Designing a nanobody against the sulfur relay protein TusB/DsrH

A lysine on a loop of the target, TusB/DsrH from Pasteurellaceae, is the most distinctive residue of this site: the starting nanobody meets it with a salt bridge, a hydrogen bond and side-chain packing all at once. Every structure and every shift in binding described here comes from a computational model, and none is measured.

Target sequence: MLYTLSKAQYDKQELTTLLAQLQPTDALLLWQDGVLQAVKNPQLFTNRENVVALAQDLQARNLTTTVKTISLEQAVKLTEAFYPQMSL

Starting nanobody: QWQLVESGGGLVQAGGSLRLSCTASGFTISNVDSAWYRQTAGNEREWVAFIFSNTLPFYAKSVKGRFTISRDNAKNTVYLQMNSLKPEDTAVYYCATETWDGGGTFYEHWGQGTPVTVSS

Backbone model:
């Protein structure tokens, strides 16, 4: 399954619950305003192999992160490989 | 300077298995994202399998469950294990690396290709 975060704000408890349920065969993509979560709550996303952030959205907001960043081309491959998708 | 060398291609019967190798030189394979593509005559290259530098693997729908991408950092090598091969898997297989420089530039590097033929 592909989970996406696109909003600037989330309930931290809901994020923690999602991350606890994330299977190794799932992926979590932070994009649009969702990339702010990698900066606001870095401890939630660090050391997770299946969590990625769209580099273009970080660059547009002048943000940096230790979360794995991916290009738009890589994100397209991700959306083709993981489904169904669930926006949060 | 950067080199990718594929090996392991050949002729195999349908239902058989084959393991492709892609050895990198001039750079460290664990620092980049790696992929396998394939191309049949007269068609564009199609993406087959991908492994992020942080080890997340994922696959095109046509090969999911049959192919496995992996990386051996000590040998600086990426592998594609191909099981349950079908005649439609016949193609030239290419190893590629992909990286993002943080300044908005996407870089690709490609190997020479290794032909795979699956006979019926």
């Amino acid at each position: 399954m592909l989970y996406t975060l696109s909003k600037a704000q989330y309930d931290k408890q809901e994020l923690t619950t999602l991350l606890a349920q994330l299977q190794p065969t799932d992926a979590l993509l932070l994009w649009q305003d969702g990339v702010l979560q990698a900066v606001k709550n870095p401890q939630l996303f660090t050391n997770r192999e299946n969590v990625v952030a769209l580099a273009q959205d970080l660059q547009a907001r002048n943000l940096t992160t230790t979360v794995k960043t991916i290009s738009l081309e890589q994100a397209v491959k991700l959306t083709e490989a993981f489904y169904p998708q669930m926006s949060l | 300077q950067w080199q990718l060398v594929e090996s392991g291609g050949g002729l195999v019967q349908a239902g058989g298995s084959l393991r492709l190798s892609c050895t990198a030189s001039g750079f460290t394979i664990s620092n980049v994202d790696s992929a396998w593509y394939r191309q049949t005559a007269g068609n564009e290259r199609e993406w087959v399998a991908f492994i992020f530098s942080n080890t997340l693997p994922f696959y095109a729908k046509s090969v999911k469950g049959r192919f496995t991408i992996s990386r051996d950092n000590a040998k600086n090598t990426v592998y594609l294990q191909m099981n349950s091969l079908k005649p439609e898997d016949t193609a030239v297989y290419y190893c590629a690396t992909e990286t993002w420089d943080g300044g908005g530039t996407f870089y690709e590097h490609w190997g020479q290709g290794t032909p795979v033929t699956v006979s019926s």

Residues are numbered sequentially along each chain, without an antibody numbering scheme. The lysine is target K68. The site also takes in the target's loop residues E49 and N50 and a helical stretch bearing Q74, K77, L78 and A81, followed by F82. Each trial makes one change to the parent, meaning the best design so far.

Trial 1. Problem: Binder F58, in CDR2, rests against target K77, L78, A81 and F82. With F58→W, does the binder become less sticky toward the target? Solution: Yes, it is predicted to be less sticky, and the parent stays. The model finds no reliable placement for the variant, so its contacts are unknown. The larger indole ring may fit poorly where a phenyl ring sits comfortably.

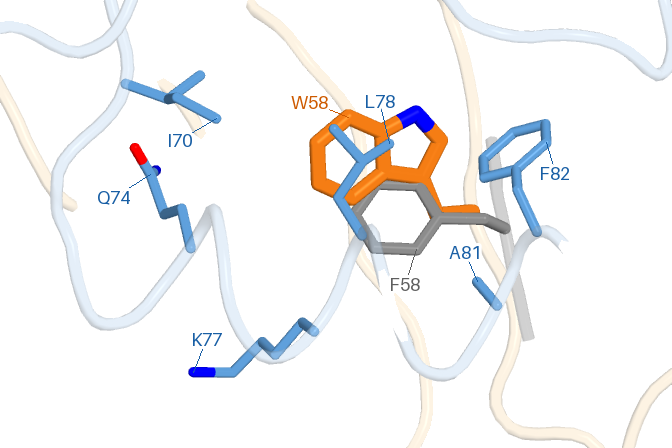
F58→W near target K77, L78, A81 and F82, with the old side chain in gray, the new one in orange and target residues in blue. Throughout, dashed lines are the polar contacts of just the one model drawn; the description keeps to bonds found in a majority of the models.

Trial 2. Problem: Binder P57, in CDR2, only grazes target F82. Does P57→W leave the target bound more firmly than the parent does? Solution: No, less firmly in the prediction, so proline stays. No trustworthy bound structure emerges. Proline restricts the backbone and may help position the neighbouring binder F58, or tryptophan may simply be too bulky.

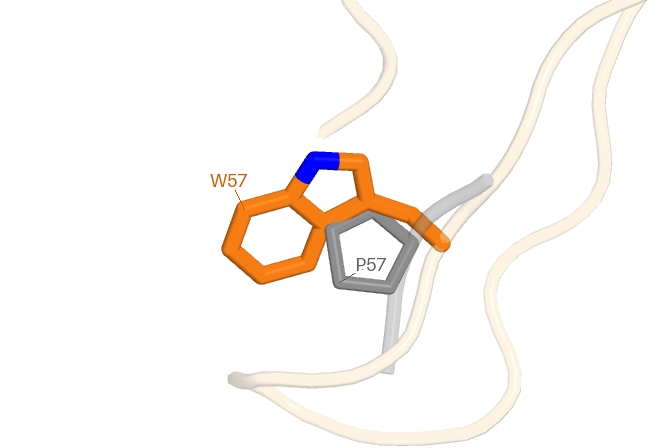
P57→W, with no target residue near enough to be drawn.

Trial 3. Problem: Binder N54, in CDR2, hydrogen-bonds to the backbone of target E49 and lies against E49 and K68. What does N54→T do to affinity? Solution: It raises predicted affinity, and the variant becomes the parent. Threonine keeps the same contacts, while binder F52 gains packing against target L78. The compact, branched side chain may steady the loop, although its own contacts do not explain the gain.

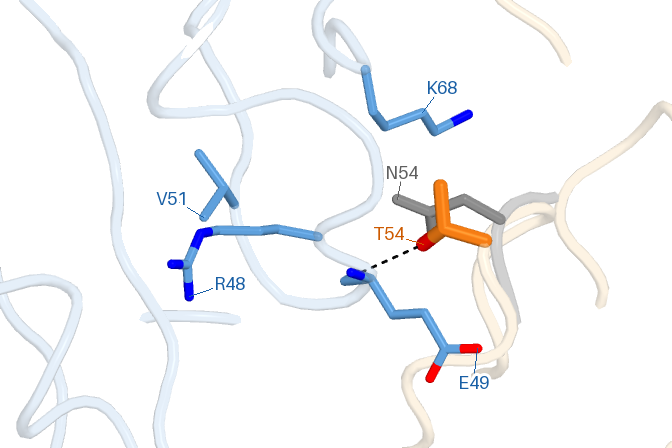
N54→T beside target R48, E49, V51 and K68.

Trial 4. Problem: Binder E98, in CDR3, makes only glancing contact with target Q74. Does E98→D favour or disfavour binding? Solution: It strongly disfavours modelled binding and is dropped. The variant cannot be placed on the target with confidence. Aspartate keeps the charge but is one carbon shorter, which suggests that the reach of the carboxylate matters more than its faint contact implies.

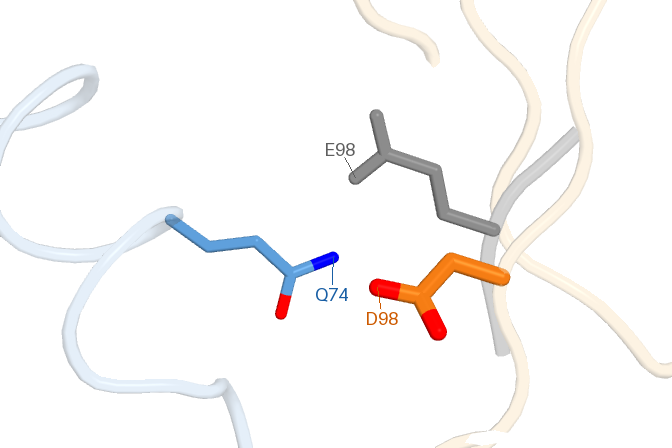
E98→D beside target Q74.

Trial 5. Problem: The ring of binder F58 still lies across target K77, L78, A81 and F82. For F58→Y, in which direction does binding move, if at all? Solution: Downward: predicted binding deteriorates sharply, and phenylalanine stays. There is no dependable complex to inspect. Tyrosine adds only a hydroxyl, which may be costly to accommodate against this largely nonpolar patch.

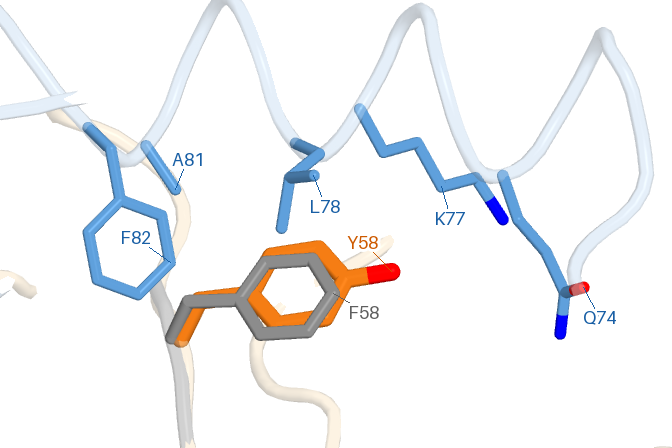
F58→Y among target Q74, K77, L78, A81 and F82.

Trial 6. Problem: Binder G103, in CDR3, just brushes target Q59. With G103→N, does the binder become less sticky? Solution: No, it is predicted to be about equally sticky, and the parent is kept. Asparagine also does no more than brush Q59. The position probably lies at the rim of the interface, where an added amide has room but no useful partner.

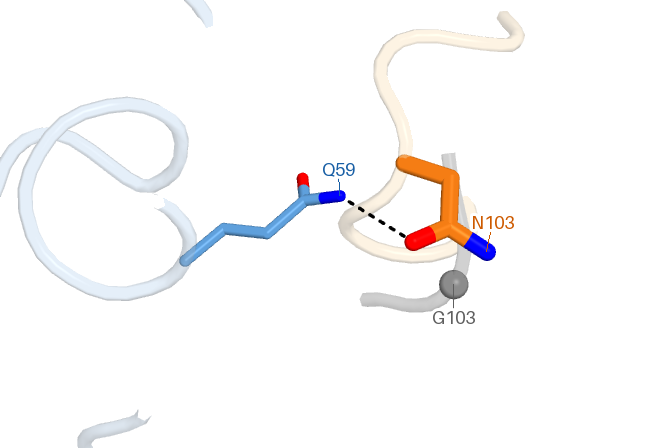
G103→N near target Q59, with the old binder laid onto the new pose.

Trial 7. Problem: Binder T54 hydrogen-bonds to the backbone of target E49 and sits against E49 and K68. Does T54→K leave the target bound more firmly than the parent does? Solution: No, far less firmly according to the model, so threonine stays. No convincing bound arrangement is found. Lysine might seem a good partner for E49, but it would also bring a long, positive side chain close to target K68, in a spot that accepts the shorter, neutral asparagine and threonine.

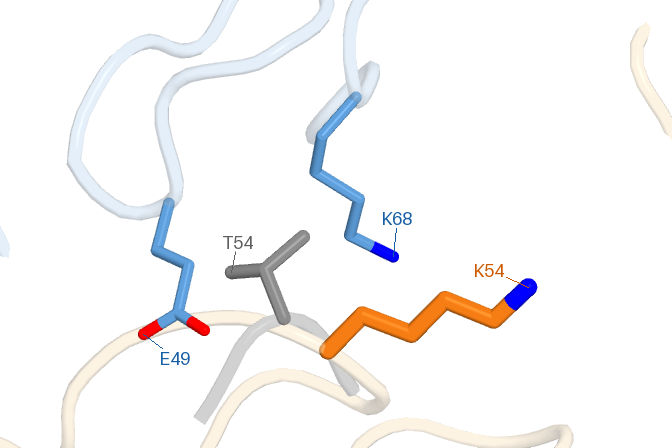
T54→K beside target E49 and K68.

Trial 8. Problem: Binder F52, in CDR2, contacts target V52, K68, I70, Q74 and L78. What does F52→L do to affinity? Solution: It raises computed affinity, and leucine is carried forward alongside T54. Leucine packs only against target I70, so the gain does not come from broader contact. One possibility is that the smaller hydrophobic side chain relieves crowding and lets its neighbours settle better.

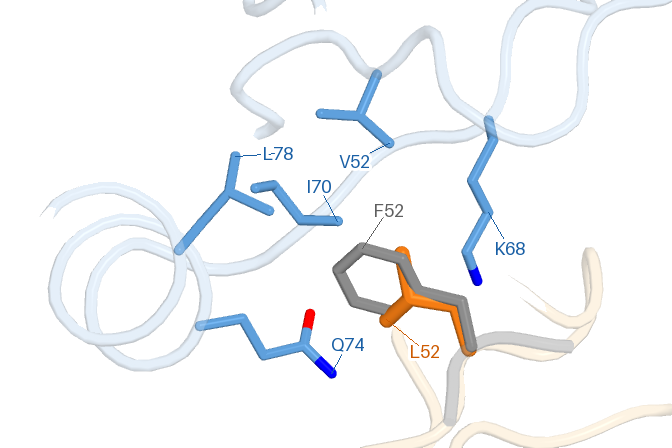
F52→L among target V52, K68, I70, Q74 and L78.

Trial 9. Problem: Binder F106, in CDR3, leans on target S71. Does F106→L favour or disfavour binding? Solution: It does neither to any clear degree in the prediction, and the parent stays. Leucine has no consistent contact with the target. The meeting of the ring with a small polar serine therefore seems to contribute little.

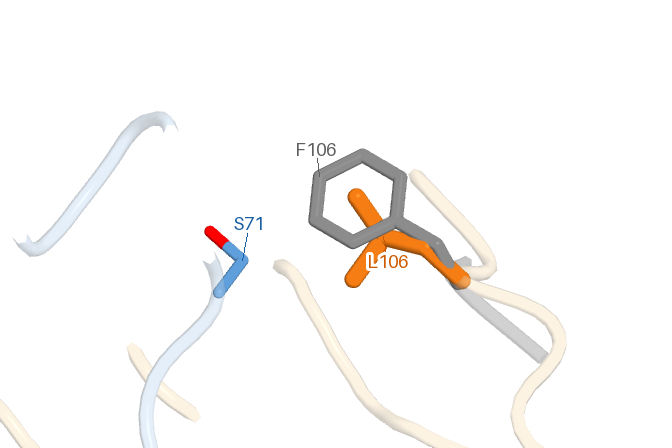
F106→L near target S71.

Trial 10. Problem: Binder T55, in CDR2, hydrogen-bonds to target E49. For T55→G, in which direction does binding move, if at all? Solution: Upward: modelled binding improves, and G55 joins L52 and T54 in the parent. The hydrogen bond is gone, and glycine hardly reaches E49. Glycine allows backbone angles that other residues find strained, so a more relaxed turn may outweigh the lost bond.

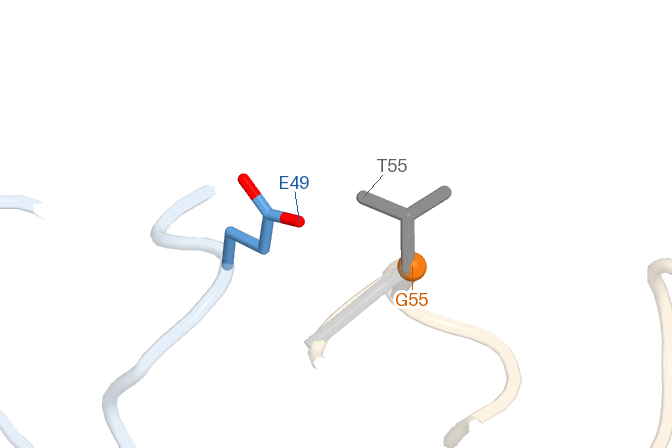
T55→G beside target E49.

Trial 11. Problem: Binder D33, in CDR1, forms a salt bridge with target K68 and a hydrogen bond with Q74. With D33→S, does the binder become less sticky? Solution: Yes, it is predicted to be much less sticky, and aspartate stays. The model cannot settle on a reliable complex. Serine is neutral and shorter, so the likely cause is the loss of the charge partner for K68, perhaps along with the bond to Q74.

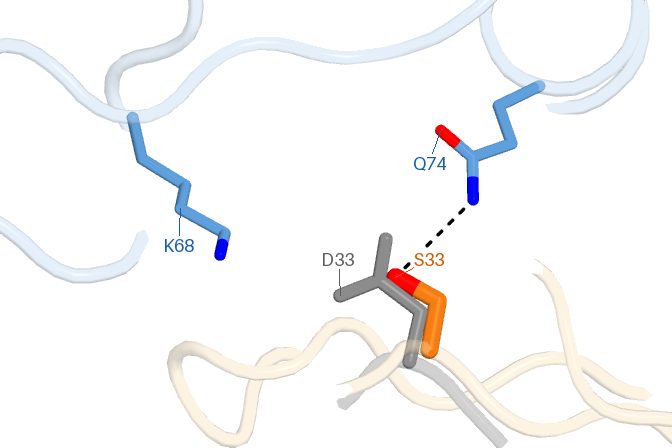
D33→S beside target K68 and Q74.

Trial 12. Problem: In a parent that now carries L52 and G55, binder F58 covers target K77, L78, A81 and F82. Does F58→Y in this setting leave the target bound more firmly? Solution: No, far less firmly in the prediction, and the change is dropped. Tyrosine keeps L78 and F82 but loses K77 and A81. Binder T54 loses its hold on target E49, and binder F50 trades target Q74 for L78, while binder Y37 gains a hydrogen bond and packing with target K77. The hydroxyl appears to shift the wider interface, at a cost that the new contacts do not repay.

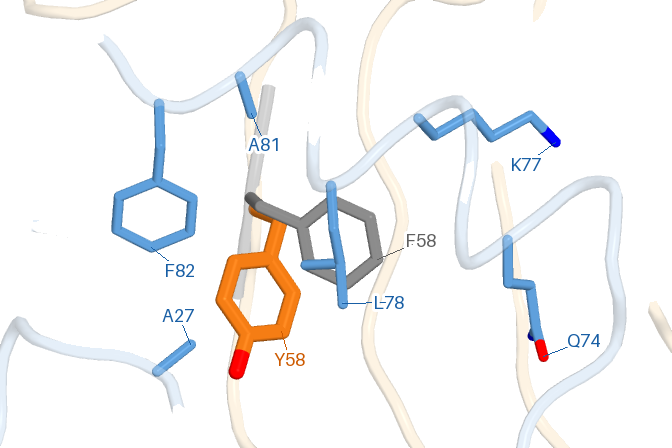
F58→Y among target A27, Q74, K77, L78, A81 and F82.

Trial 13. Problem: Binder S53, in CDR2, hydrogen-bonds to target K68. What does S53→Y do to affinity? Solution: It greatly reduces predicted affinity, so serine stays. Tyrosine lies against K68 without the hydrogen bond. Binder L52 gains contact with target K68, binder W100 gains target I70, and binder E98 is no longer close to the like charge of target E73. That these apparent benefits fall short suggests that a small, well-placed hydroxyl serves the lysine better than extra packing does.

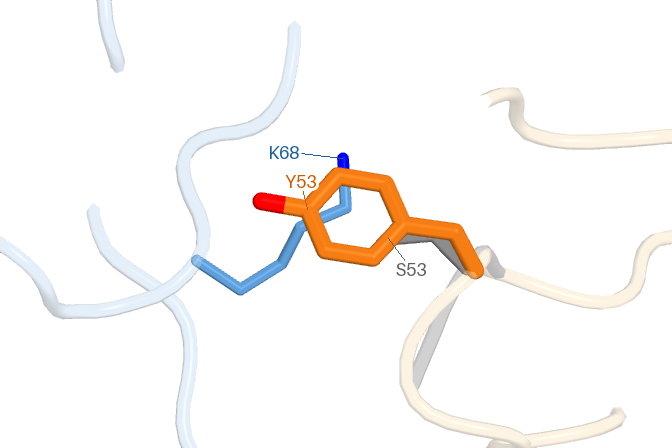
S53→Y beside target K68.

Trial 14. Problem: Binder F58 spans target K77, L78, A81 and F82. Does F58→L favour or disfavour binding? Solution: It heavily disfavours computed binding, and the parent stays. Leucine keeps K77, L78 and A81 but misses F82, and binder F50 loses its packing against target K77. Taken with the tryptophan and tyrosine results, this suggests a patch that needs the reach of an aromatic ring without extra bulk or polarity.

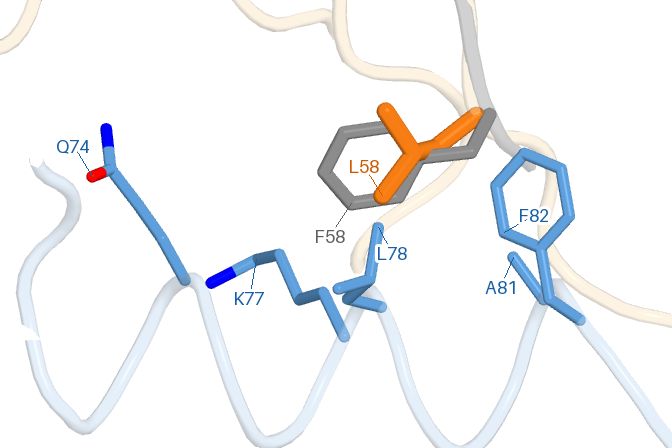
F58→L among target Q74, K77, L78, A81 and F82.

Trial 15. Problem: Binder W100, in CDR3, rests on target A55 and S71. For W100→F, in which direction does binding move, if at all? Solution: There is no clear movement in predicted binding, and tryptophan is kept. Phenylalanine holds S71 but loses A55, and the close approach of binder E98 to target E73 disappears. Either both effects are minor, or less packing and less repulsion roughly cancel.

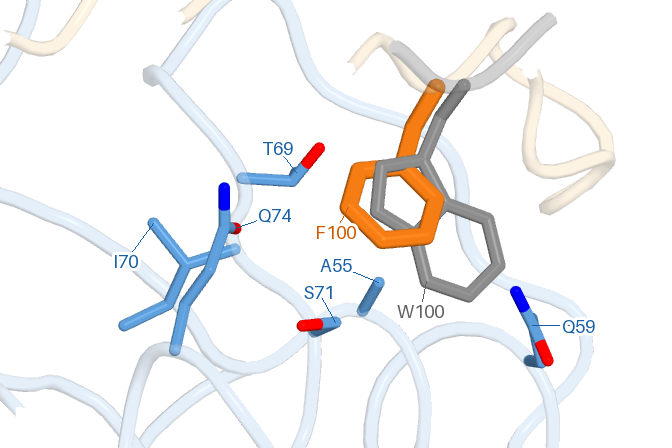
W100→F near target A55, Q59, T69, I70, S71 and Q74.

Trial 16. Problem: Binder G55 has only marginal contact with target E49. With G55→Y, does the binder become less sticky? Solution: Yes, the model predicts it to be less sticky, and glycine stays. Tyrosine also only skims E49, so its ring adds no useful contact. Glycine outperforms both threonine and tyrosine here, which fits the idea that this turn benefits from backbone freedom.

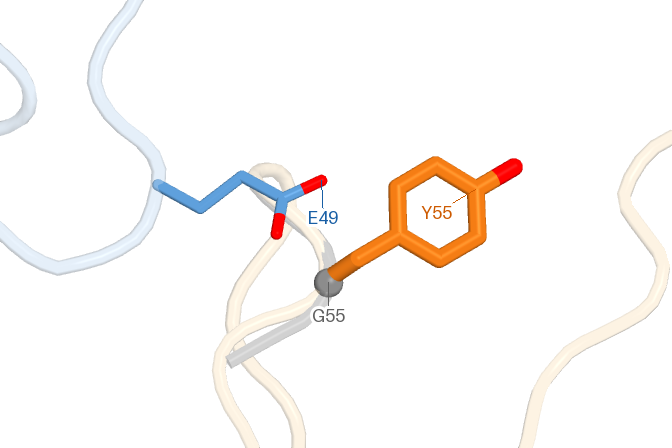
G55→Y beside target E49.

The best design overall carries F52→L/N54→T/T55→G, all in CDR2. It is predicted to bind far better than the starting nanobody, and its interface is modelled with confidence.

Final nanobody: QWQLVESGGGLVQAGGSLRLSCTASGFTISNVDSAWYRQTAGNEREWVAFILSTGLPFYAKSVKGRFTISRDNAKNTVYLQMNSLKPEDTAVYYCATETWDGGGTFYEHWGQGTPVTVSS

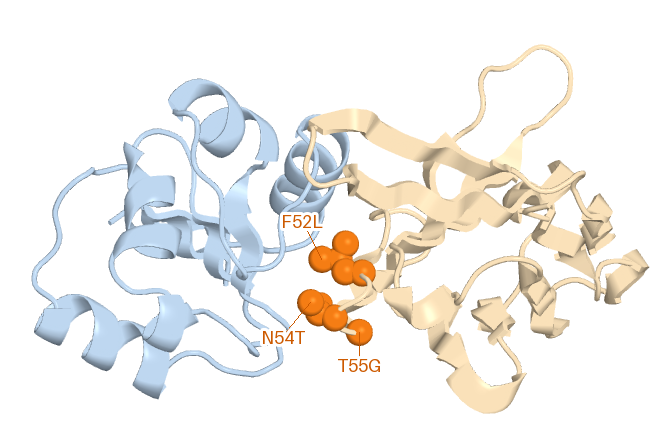
The whole final complex, with the target in pale blue, the binder in pale orange and the side chains that differ from the start as orange spheres.

Against this target, the predictions favour a binder that gives target K68 short polar partners and covers the patch of K77, L78, A81 and F82 with a plain phenyl ring. On the binder, that means aspartate at 33 for the salt bridge, serine at 53 for the hydrogen bond and phenylalanine at 58. They also favour a trim CDR2, with leucine at 52 against target I70, threonine at 54 against the backbone of target E49 and glycine at 55. Glutamate is preferred to aspartate at binder position 98, where it hydrogen-bonds to target Q74 in the final model despite lying near target E73. Binder W47, F50, L56 and K64 also contact the target, but their importance is untested.

Binder positions 100, 103 and 106 in CDR3 tolerate the changes tried, with no predicted gain. The predictions argue against removing the negative charge at 33, putting lysine at 54, placing large aromatics at 53, 55 or 57, and making 58 bigger, more polar or aliphatic. Throughout, they favour side chains that fit their place over those that merely touch more of the target.